# Mutating a nanobody against SUMO

The target was small ubiquitin-related modifier (SUMO), which eukaryotic cells attach to other proteins to regulate them. Its site comprised an exposed strand, the neighbouring helix and part of the N-terminal region.

Target sequence: MRSMTAEGGRNEEGVKTENNDHINLKVAGQDGSVVQFKIKRHTPLSKLMKAYCERQGLSMRQIRFRFDGQPINETDTPAQLEMEDEDTIDVFQQQTGGVY

Starting nanobody sequence: QVQLVETGGGLVQPGGSLRLSCTASGYTSSFSEDNWVRQAPGKGLEWLSGILLNGPKTYYVDSVKGRFTISRDNAKNTLYLQMNSLQPDDTAVYFCARIDALYGDDIYNIYWGQGTQVTVSS

Computed backbone of the complex, before any changes:
């Protein structure tokens, strides 16, 4: 299934199921930027974090992801964290402690 | 980075026509879908029409079918919405949205434009 909108008139392959499976999440950077994803509730959030990094030209080592102030673990899913539609994931720069 | 910019909104009388444009910059995957969505005053988002990036397939909500036509010019990376027979209840902010499927259909990456106002009044 390709899209949340493509099946408005005909439903051959689980448009209803796809609508029930996905939620909209916002990923907010410290610079005020917001990137929106639609993700299946049972997909590991590591895939979203990777997609965000690829989109932004960032390395996973440069940033951290938090939901409700808590770090997101590699295997967490939206369902496991009880995320709801339009919830926000916050992105922070990895602290680069002083180097001599 | 994909950025989307809508133009072509304005004031038009009932029965009139407008053509909206949405110019994208940046690269997206070949498995993309472009869409028009509107938000009337005090209302939620209403999906109107979609077009697949790599094929001729187009989709419409019933309320605009026959009046609105979605199209794209791939050389200009520009999405269009031709709106005919406009009525007062078509008044809204119109947004373009690009949706990229990633990892099969596990994740959709969504890009939104800033919106353009369309006002239909006598």
């Amino acid at each position: 299934m390709r899209s949340m909108t493509a099946e408005g008139g005909r439903n051959e392959e689980g448009v209803k199921t796809e609508n029930n499976d996905h939620i909209n999440l916002k990923v907010a950077g410290q610079d005020g930027s917001v990137v929106q994803f639609k993700i299946k509730r049972h997909t590991p959030l590591s895939k979203l974090m990777k997609a965000y990094c690829e989109r932004q030209g960032l390395s996973m080592r440069q940033i951290r992801f938090r939901f409700d102030g808590q770090p997101i673990n590699e295997t967490d899913t939206p369902a496991q964290l009880e995320m709801e539609d339009e919830d926000t994931i916050d992105v922070f720069q990895q602290q680069t402690g002083g180097v001599y | 980075q994909v950025q989307l910019v809508e133009t072509g909104g304005g004031l038009v009388q009932p029965g009139g026509s407008l053509r909206l444009s949405c110019t994208a910059s940046g690269y997206t995957s070949s498995f993309s879908e472009d869409n028009w969505v509107r938000q009337a005053p005090g209302k939620g988002l209403e999906w109107l029409s979609g077009i697949l990036l790599n094929g001729p397939k187009t989709y419409y909500v019933d309320s605009v079918k026959g009046r609105f036509t979605i199209s794209r010019d791939n050389a200009k990376n520009t999405l269009y919405l031709q709106m005919n027979s406009l009525q007062p209840d078509d008044t809204a902010v119109y947004f373009c949205a690009r949706i990229d499927a990633l990892y099969g259909d596990d994740i959709y990456n969504i890009y939104w434009g800033q919106g353009t106002q369309v006002t239909v009044s006598s």

All structures and binding outcomes here were predicted by computer, and none was measured. Residues are numbered sequentially along each chain, without an antibody numbering scheme.

Initially, the binder's CDR3 loop paired its backbone with target Gln36, Lys38 and Lys40, and its side chains met hydrophobic Phe37 and Ile39 and basic Lys47 and Arg55 on the target. Each round mutated the parent sequence, meaning the best design up to that point, and only improvements were carried forward.

## Round 1: Tryptophan in place of Ile110

In CDR3, Ile110 lay against target Gln36, and its backbone hydrogen-bonded to that residue and target Arg55. Introduced into the binder, tryptophan gave a lower predicted affinity. It kept those contacts and reached target Phe37 and Lys38, but binder Trp112 lost its hydrogen bond to target Gln36, suggesting that the bulky ring disturbed its neighbours.

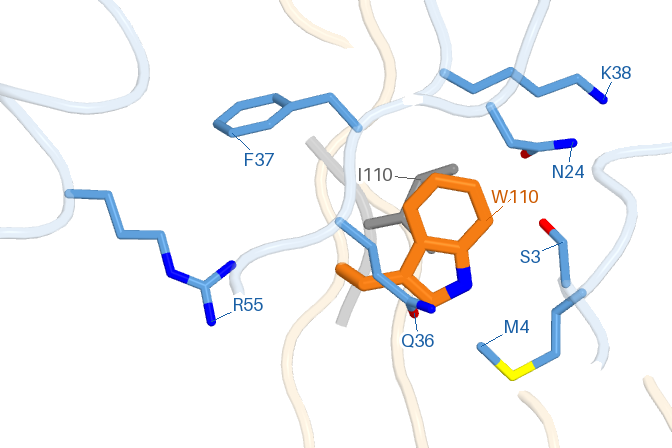
Tryptophan (orange) in place of Ile110 (gray), with target residues including Gln36, Phe37 and Lys38 in blue. Only one of the repeated predictions is pictured each time, with dashes for its possible hydrogen bonds; the discussion ignores those that don't recur across predictions.

## Round 2: Alanine in place of Ser32, valine in place of Gly104 and Ile107

Binder Ser32 (CDR1) and Gly104 (CDR3) had no steady contacts, whereas Ile107 nestled among target Phe37, Ile39, Lys47 and Leu48. The outcome for predicted binding was a steep decline, and no reliable pose emerged. Losing glycine's flexibility may have strained the loop, but this round could not separate the mutations.

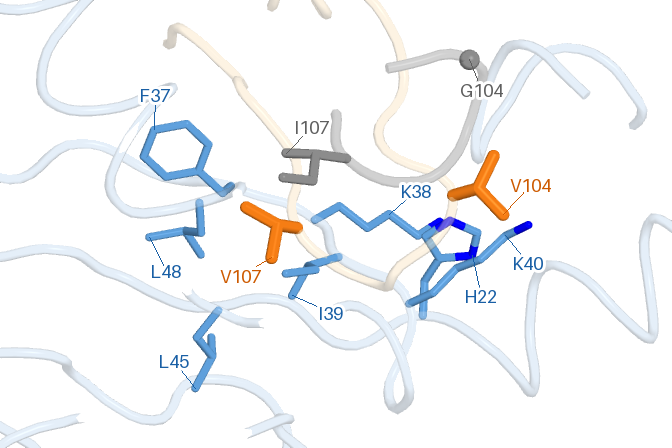
Valine in place of Gly104 and Ile107, overlaid on the parent's pose near target Phe37, Ile39 and Leu48.

## Round 3: Aspartate in place of Tyr103

Tyr103 of CDR3 rested against Lys47 on the target helix. With aspartate, predicted binding went down, and the binder could not be placed with confidence. Although an acid might seem suited to lysine, the ring probably offered more by covering lysine's hydrocarbon stem.

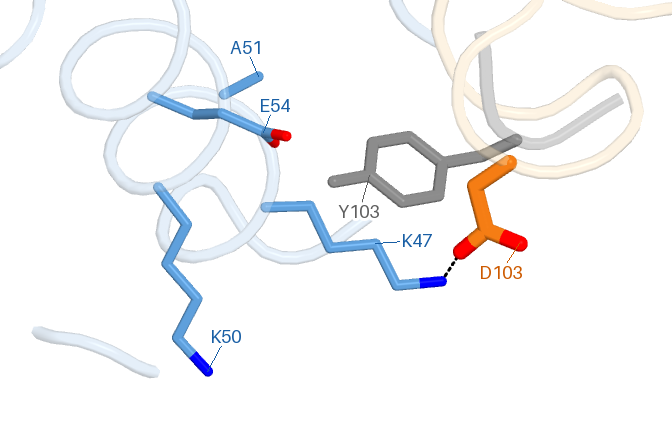
Aspartate in place of Tyr103, near target Lys47, Lys50 and Ala51.

## Round 4: Glycine in place of Tyr108

Binder Tyr108 touched target His22 and Lys38 and paired with the latter's backbone. Introducing glycine compromised predicted affinity and left the pose uncertain. Removing the ring plausibly cost packing while loosening the paired stretch of CDR3.

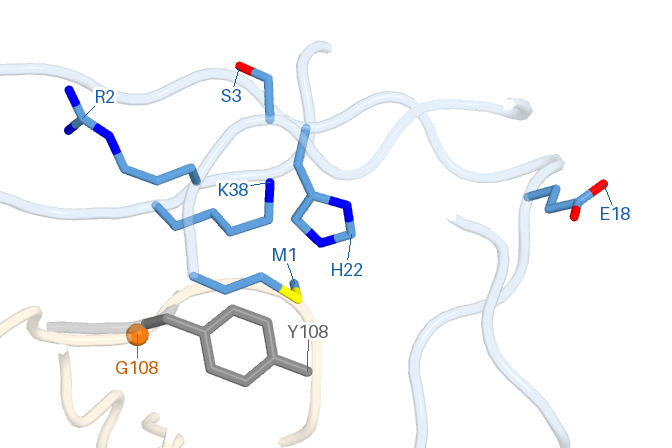
Glycine in place of Tyr108, beside target His22 and Lys38.

## Round 5: Phenylalanine in place of Tyr59, glycine in place of Asp106, aspartate in place of Tyr111

Binder Asp106 formed salt bridges with target Lys40 and Lys47, paired with the former's backbone and touched target Thr43. Binder Tyr111 leaned on target Arg55, while Tyr59 (CDR2) had no steady partner. The result was a large decline in modelled binding, without a dependable pose. The missing acid at 106 was a plausible contributor, though never tested alone.

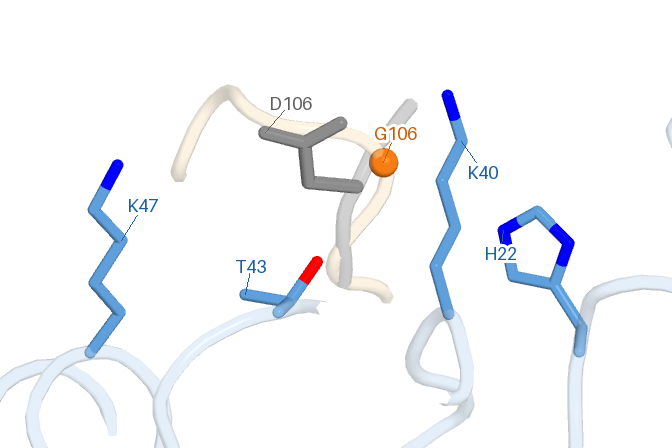
Glycine in place of Asp106, near target Lys40, Thr43 and Lys47.

## Round 6: Glycine in place of Leu52, arginine in place of Tyr59, glutamine in place of Asn109

In CDR2, Leu52 grazed target Arg2 and Tyr59 lacked steady contacts. In CDR3, Asn109 touched target Phe37 and Arg55, hydrogen-bonding to the latter. Predicted binding stayed about level.

Glutamine kept those interactions and reached target Val35. The pose shifted, bringing binder Tyr27 onto target Arg55 as binder Ile110 and Tyr111 let go of it, so gains and losses may have cancelled.

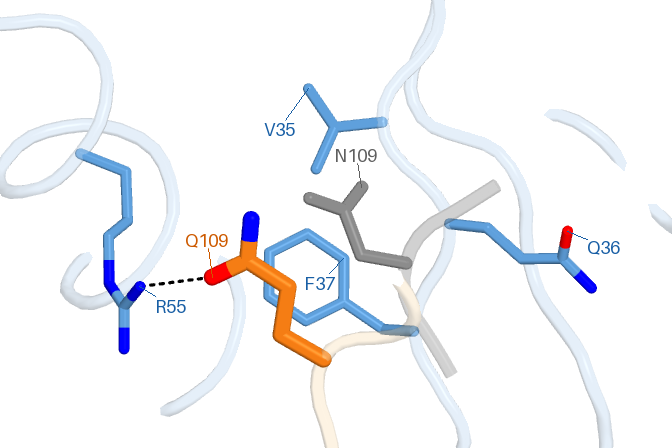
Glutamine in place of Asn109, with target Val35, Phe37 and Arg55.

## Round 7: Asparagine in place of Phe31

Phe31 of CDR1 made no lasting contact with the target. Asparagine there gave a weaker computed affinity and an unresolved pose. The contacts did not explain this, though the ring may have supported the binder's own loops.

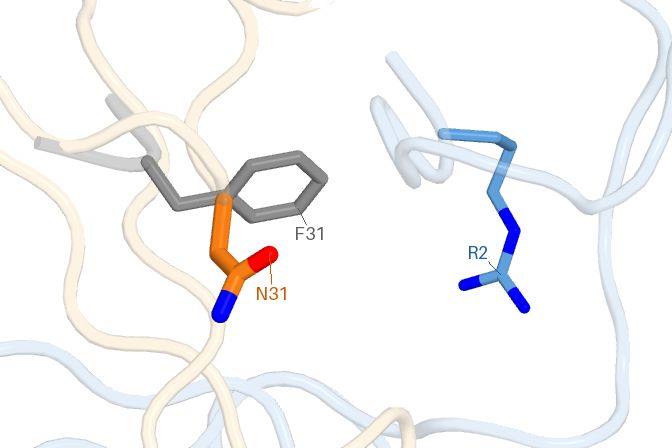
Asparagine in place of Phe31, with target Arg2.

## Round 8: Tryptophan in place of Phe31 and Ile107, isoleucine in place of Tyr108

Binder Ile107 occupied the groove between the target's strand and helix, Tyr108 covered target His22 and Lys38, and binder Phe31 had no steady partner. The outcome was a sharp decline in predicted binding, with no trustworthy pose. Tryptophan may have overfilled the groove, although any of these mutations could have contributed.

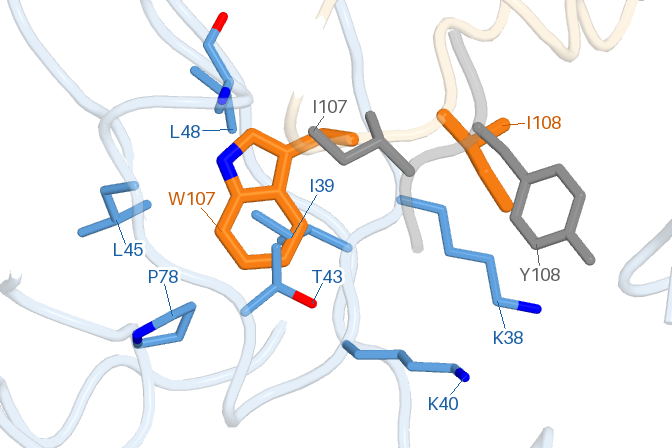
Tryptophan in place of Ile107 and isoleucine in place of Tyr108, overlaid on the parent's pose near target Lys38, Ile39 and Leu48.

## Round 9: Valine in place of Tyr59

Binder Tyr59 had no persistent target contact. With valine there, predicted binding fell steeply and the pose became unreliable. The contacts offered no explanation. Since arginine had been tolerated in round 6, albeit with other mutations, a strict need for an aromatic ring seemed unlikely.

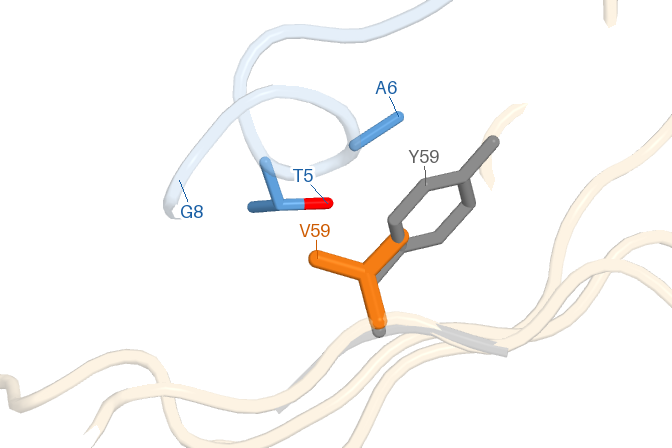
Valine in place of Tyr59, overlaid on the parent's pose near target Thr5, Ala6 and Gly8.

## Round 10: Tryptophan in place of Tyr59, histidine in place of Tyr103, isoleucine in place of Asp105

Binder Asp105 formed a salt bridge with target Lys40 and a backbone hydrogen bond to target His22. Binder Tyr103 touched target Lys47, and Tyr59 lacked a steady partner. Together, the mutations greatly compromised predicted affinity. No convincing pose remained, and the loss could not be assigned to one position.

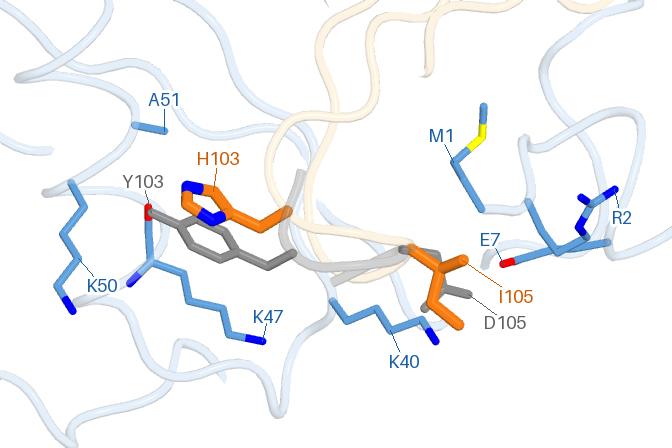
Histidine in place of Tyr103 and isoleucine in place of Asp105, near target Lys40 and Lys47.

## Round 11: Isoleucine in place of Asn109

Binder Asn109 lay against target Phe37 and Arg55, with a hydrogen bond to the arginine. The outcome for predicted binding was an improvement, and this variant became the parent sequence.

Isoleucine kept both packing partners without that bond. In the shifted pose, binder Ile110 also lost its bond to target Arg55 but gained contact with target Lys38. A nonpolar, strand-favouring side chain beside the target's phenyl ring apparently outweighed the lost hydrogen bonds.

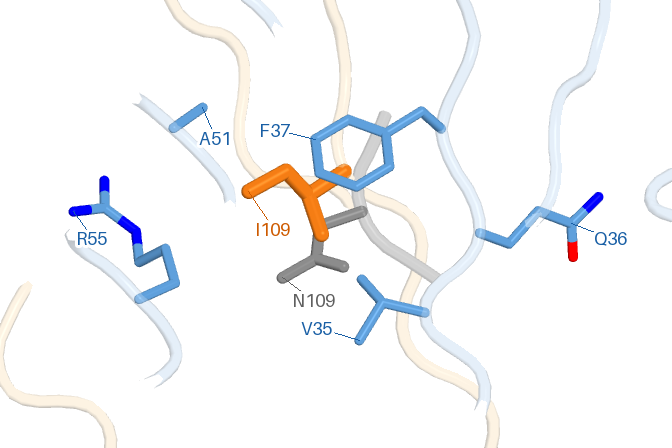
Isoleucine in place of Asn109, with target Val35, Phe37 and Arg55.

## Round 12: Aspartate in place of Ile107, leucine in place of Tyr108, serine in place of Ile109

In the new parent, Ile107 touched target Phe37, Ile39 and Leu48, while binder Tyr108 met target His22 and Lys38, and binder Ile109 met target Phe37 and Arg55. Modelled binding dropped sharply, leaving no credible pose. Polar groups facing a hydrophobic surface were a likely cause, since burying them sacrifices their interactions with water, but the effects were not separated.

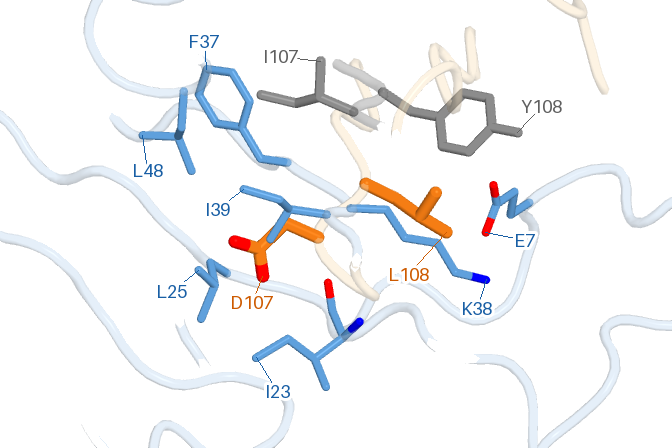
Aspartate in place of Ile107 and leucine in place of Tyr108, overlaid on the parent's pose near target Phe37, Lys38 and Ile39.

## Round 13: Serine in place of Leu52

Leu52 of CDR2 had no steady target contact in this parent. Introduced there, serine gave a reduced predicted affinity. The pose moved and serine found no partner either, so the contacts left the decline unexplained.

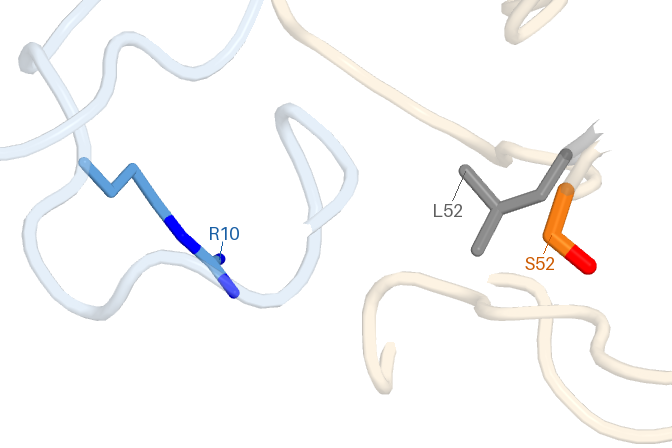
Serine in place of Leu52, with target Arg10.

## Round 14: Valine in place of Ile107

Binder Ile107, against target Phe37, Ile39 and Leu48, was shortened by one carbon. The outcome was essentially no change in predicted binding, and the parent sequence stayed. Valine traded target Leu48 for Lys47 and kept the other partners, while framework Trp47 reached target Arg10. Either compact, branched side chain seemed to fit.

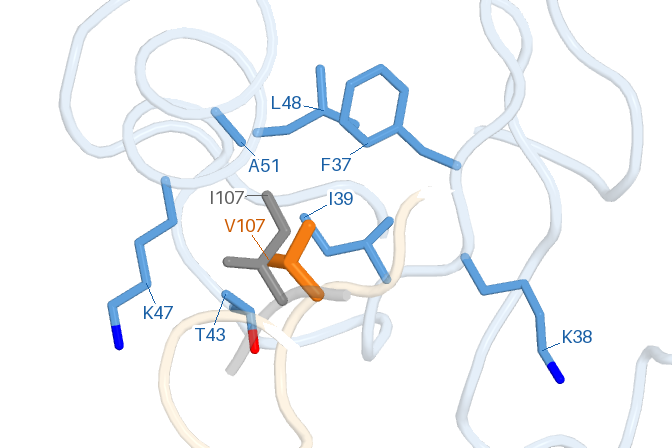
Valine in place of Ile107, among target Phe37, Ile39, Lys47 and Leu48.

## Round 15: Tyrosine in place of Leu52

Binder Leu52 still lacked a regular partner. With tyrosine, predicted binding stayed put, and the mutation was not kept. The ring reached target Met1 while binder Asp106 lost contact with target Thr43, perhaps an even trade.

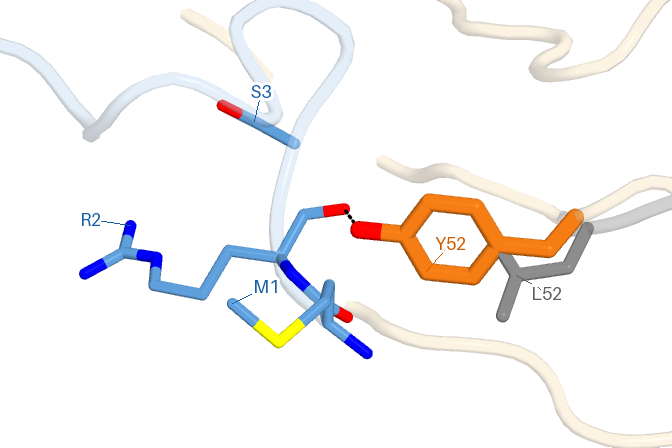
Tyrosine in place of Leu52, with the parent overlaid on the new pose near target Met1, Arg2 and Ser3.

## Round 16: Phenylalanine in place of Ile107

Binder Ile107 sat in the groove lined by target Phe37, Ile39 and Leu48. Phenylalanine gave a much weaker predicted affinity. It touched target Phe37, Ile39, Lys47 and Ala51, but the pose shifted and binder Asp106 lost its salt bridge to target Lys40. The ring was probably too large to fit without displacing the loop.

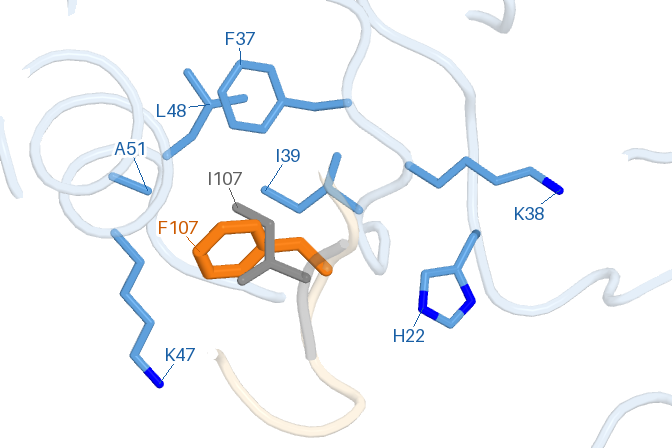
Phenylalanine in place of Ile107, among target Phe37, Ile39, Lys47 and Ala51.

## Round 17: Glutamate in place of Asp100, glycine in place of Asp105, valine in place of Ile107

In CDR3, Asp100 and Asp105 formed salt bridges with target Arg55 and Lys40 respectively, and Ile107 filled the groove. The outcome for computed binding was an improvement, and all three mutations entered the parent sequence.

Glutamate kept its bridge, while glycine gave up the other but retained a backbone hydrogen bond to target His22. Valine touched target Phe37, Ile39 and Lys47, and in the shifted pose binder Ile109 reached target Val35. Because valine alone had been neutral, the gain presumably involved the longer acid, the flexible glycine or the combination.

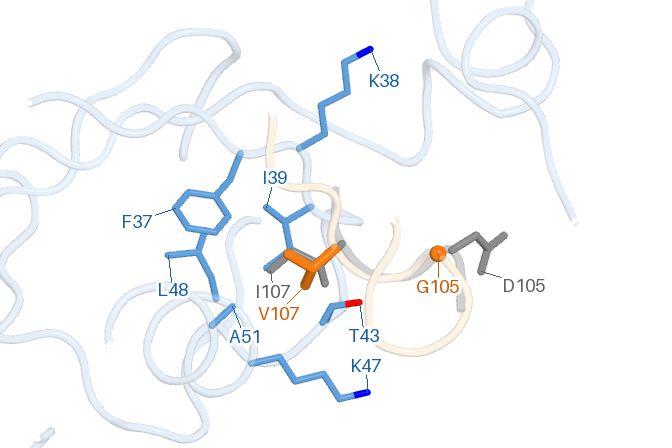
Glycine in place of Asp105 and valine in place of Ile107, near target Phe37, Ile39 and Lys47.

## Round 18: Aspartate in place of Tyr103

Binder Tyr103 still rested on target Lys47 in the updated parent. With aspartate, predicted binding went down. The short acid only brushed the lysine, and binder Ile109 lost target Val35, supporting the inference that packing mattered more here than opposite charge.

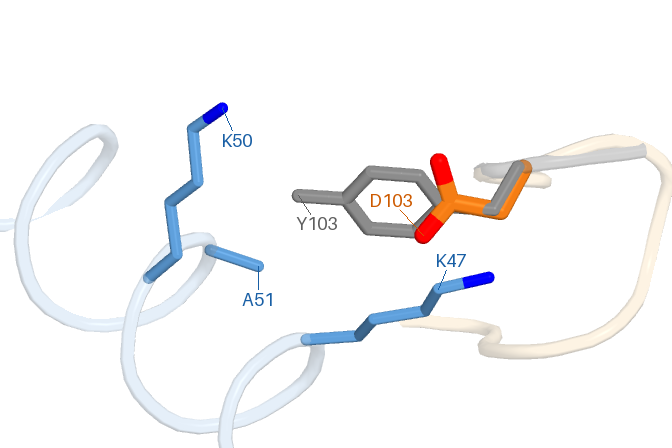
Aspartate in place of Tyr103, beside target Lys47, Lys50 and Ala51.

## Round 19: Leucine in place of Ile99, aspartate in place of Tyr103, valine in place of Ile110

In CDR3, Ile99 touched target Met4, Tyr103 touched target Lys47, and Ile110 lay across target Gln36 and Lys38. Together, the mutations gave a greatly reduced predicted affinity.

Leucine kept its partner and aspartate had none. Valine preserved the backbone pairing but exchanged target Lys38 for Met4, and binder Ile109 lost target Val35. New contacts with the target's N-terminal region apparently could not offset losses along the strand and helix.

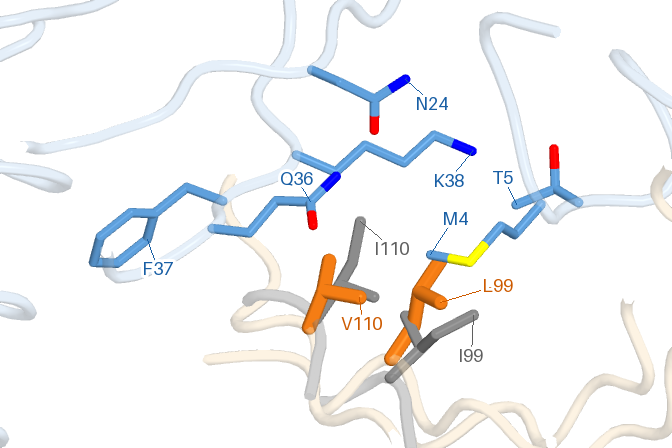
Leucine in place of Ile99 and valine in place of Ile110, near target Met4, Gln36 and Lys38.

## The resulting design and what the target favoured

The best design came from round 17 and was predicted to bind far better than the start, with a confidently modelled interface. It carried glutamate in place of Asp100, glycine in place of Asp105, valine in place of Ile107 and isoleucine in place of Asn109.

Final sequence: QVQLVETGGGLVQPGGSLRLSCTASGYTSSFSEDNWVRQAPGKGLEWLSGILLNGPKTYYVDSVKGRFTISRDNAKNTLYLQMNSLQPDDTAVYFCARIEALYGGDVYIIYWGQGTQVTVSS

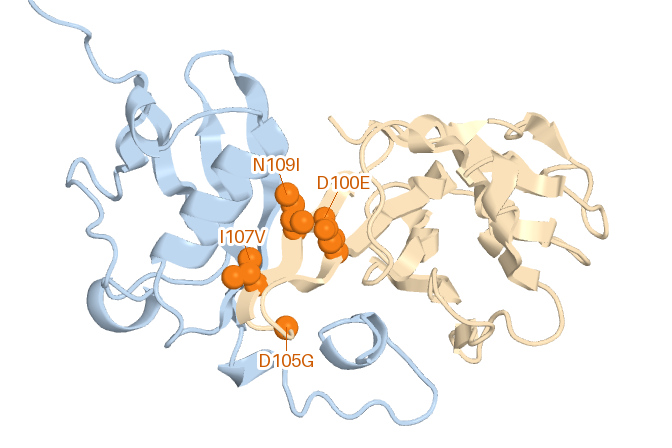
The whole final complex, with the target pale blue, the binder pale orange and the mutated side chains as orange spheres.

The predictions favoured a CDR3 whose residues 106, 108 and 110 paired their backbones with the target strand. Between them, compact hydrophobic side chains faced target Phe37: isoleucine or valine at 107 and isoleucine at 109. Tyrosines were preferred at binder 103, against target Lys47, and at 108, against target His22 and Lys38. Acids at binder 100 and 106 met the target's basic rim, although neither was tested alone, while the acid at 105 was dispensable in one combination.

The predictions disfavoured phenylalanine at binder 107, tryptophan at 110, aspartate at 103, glycine at 108 and a combination that made 107 and 109 polar. They also penalised asparagine at binder 31, serine at 52 and valine at 59, so a residue without steady target contacts was not necessarily free to change.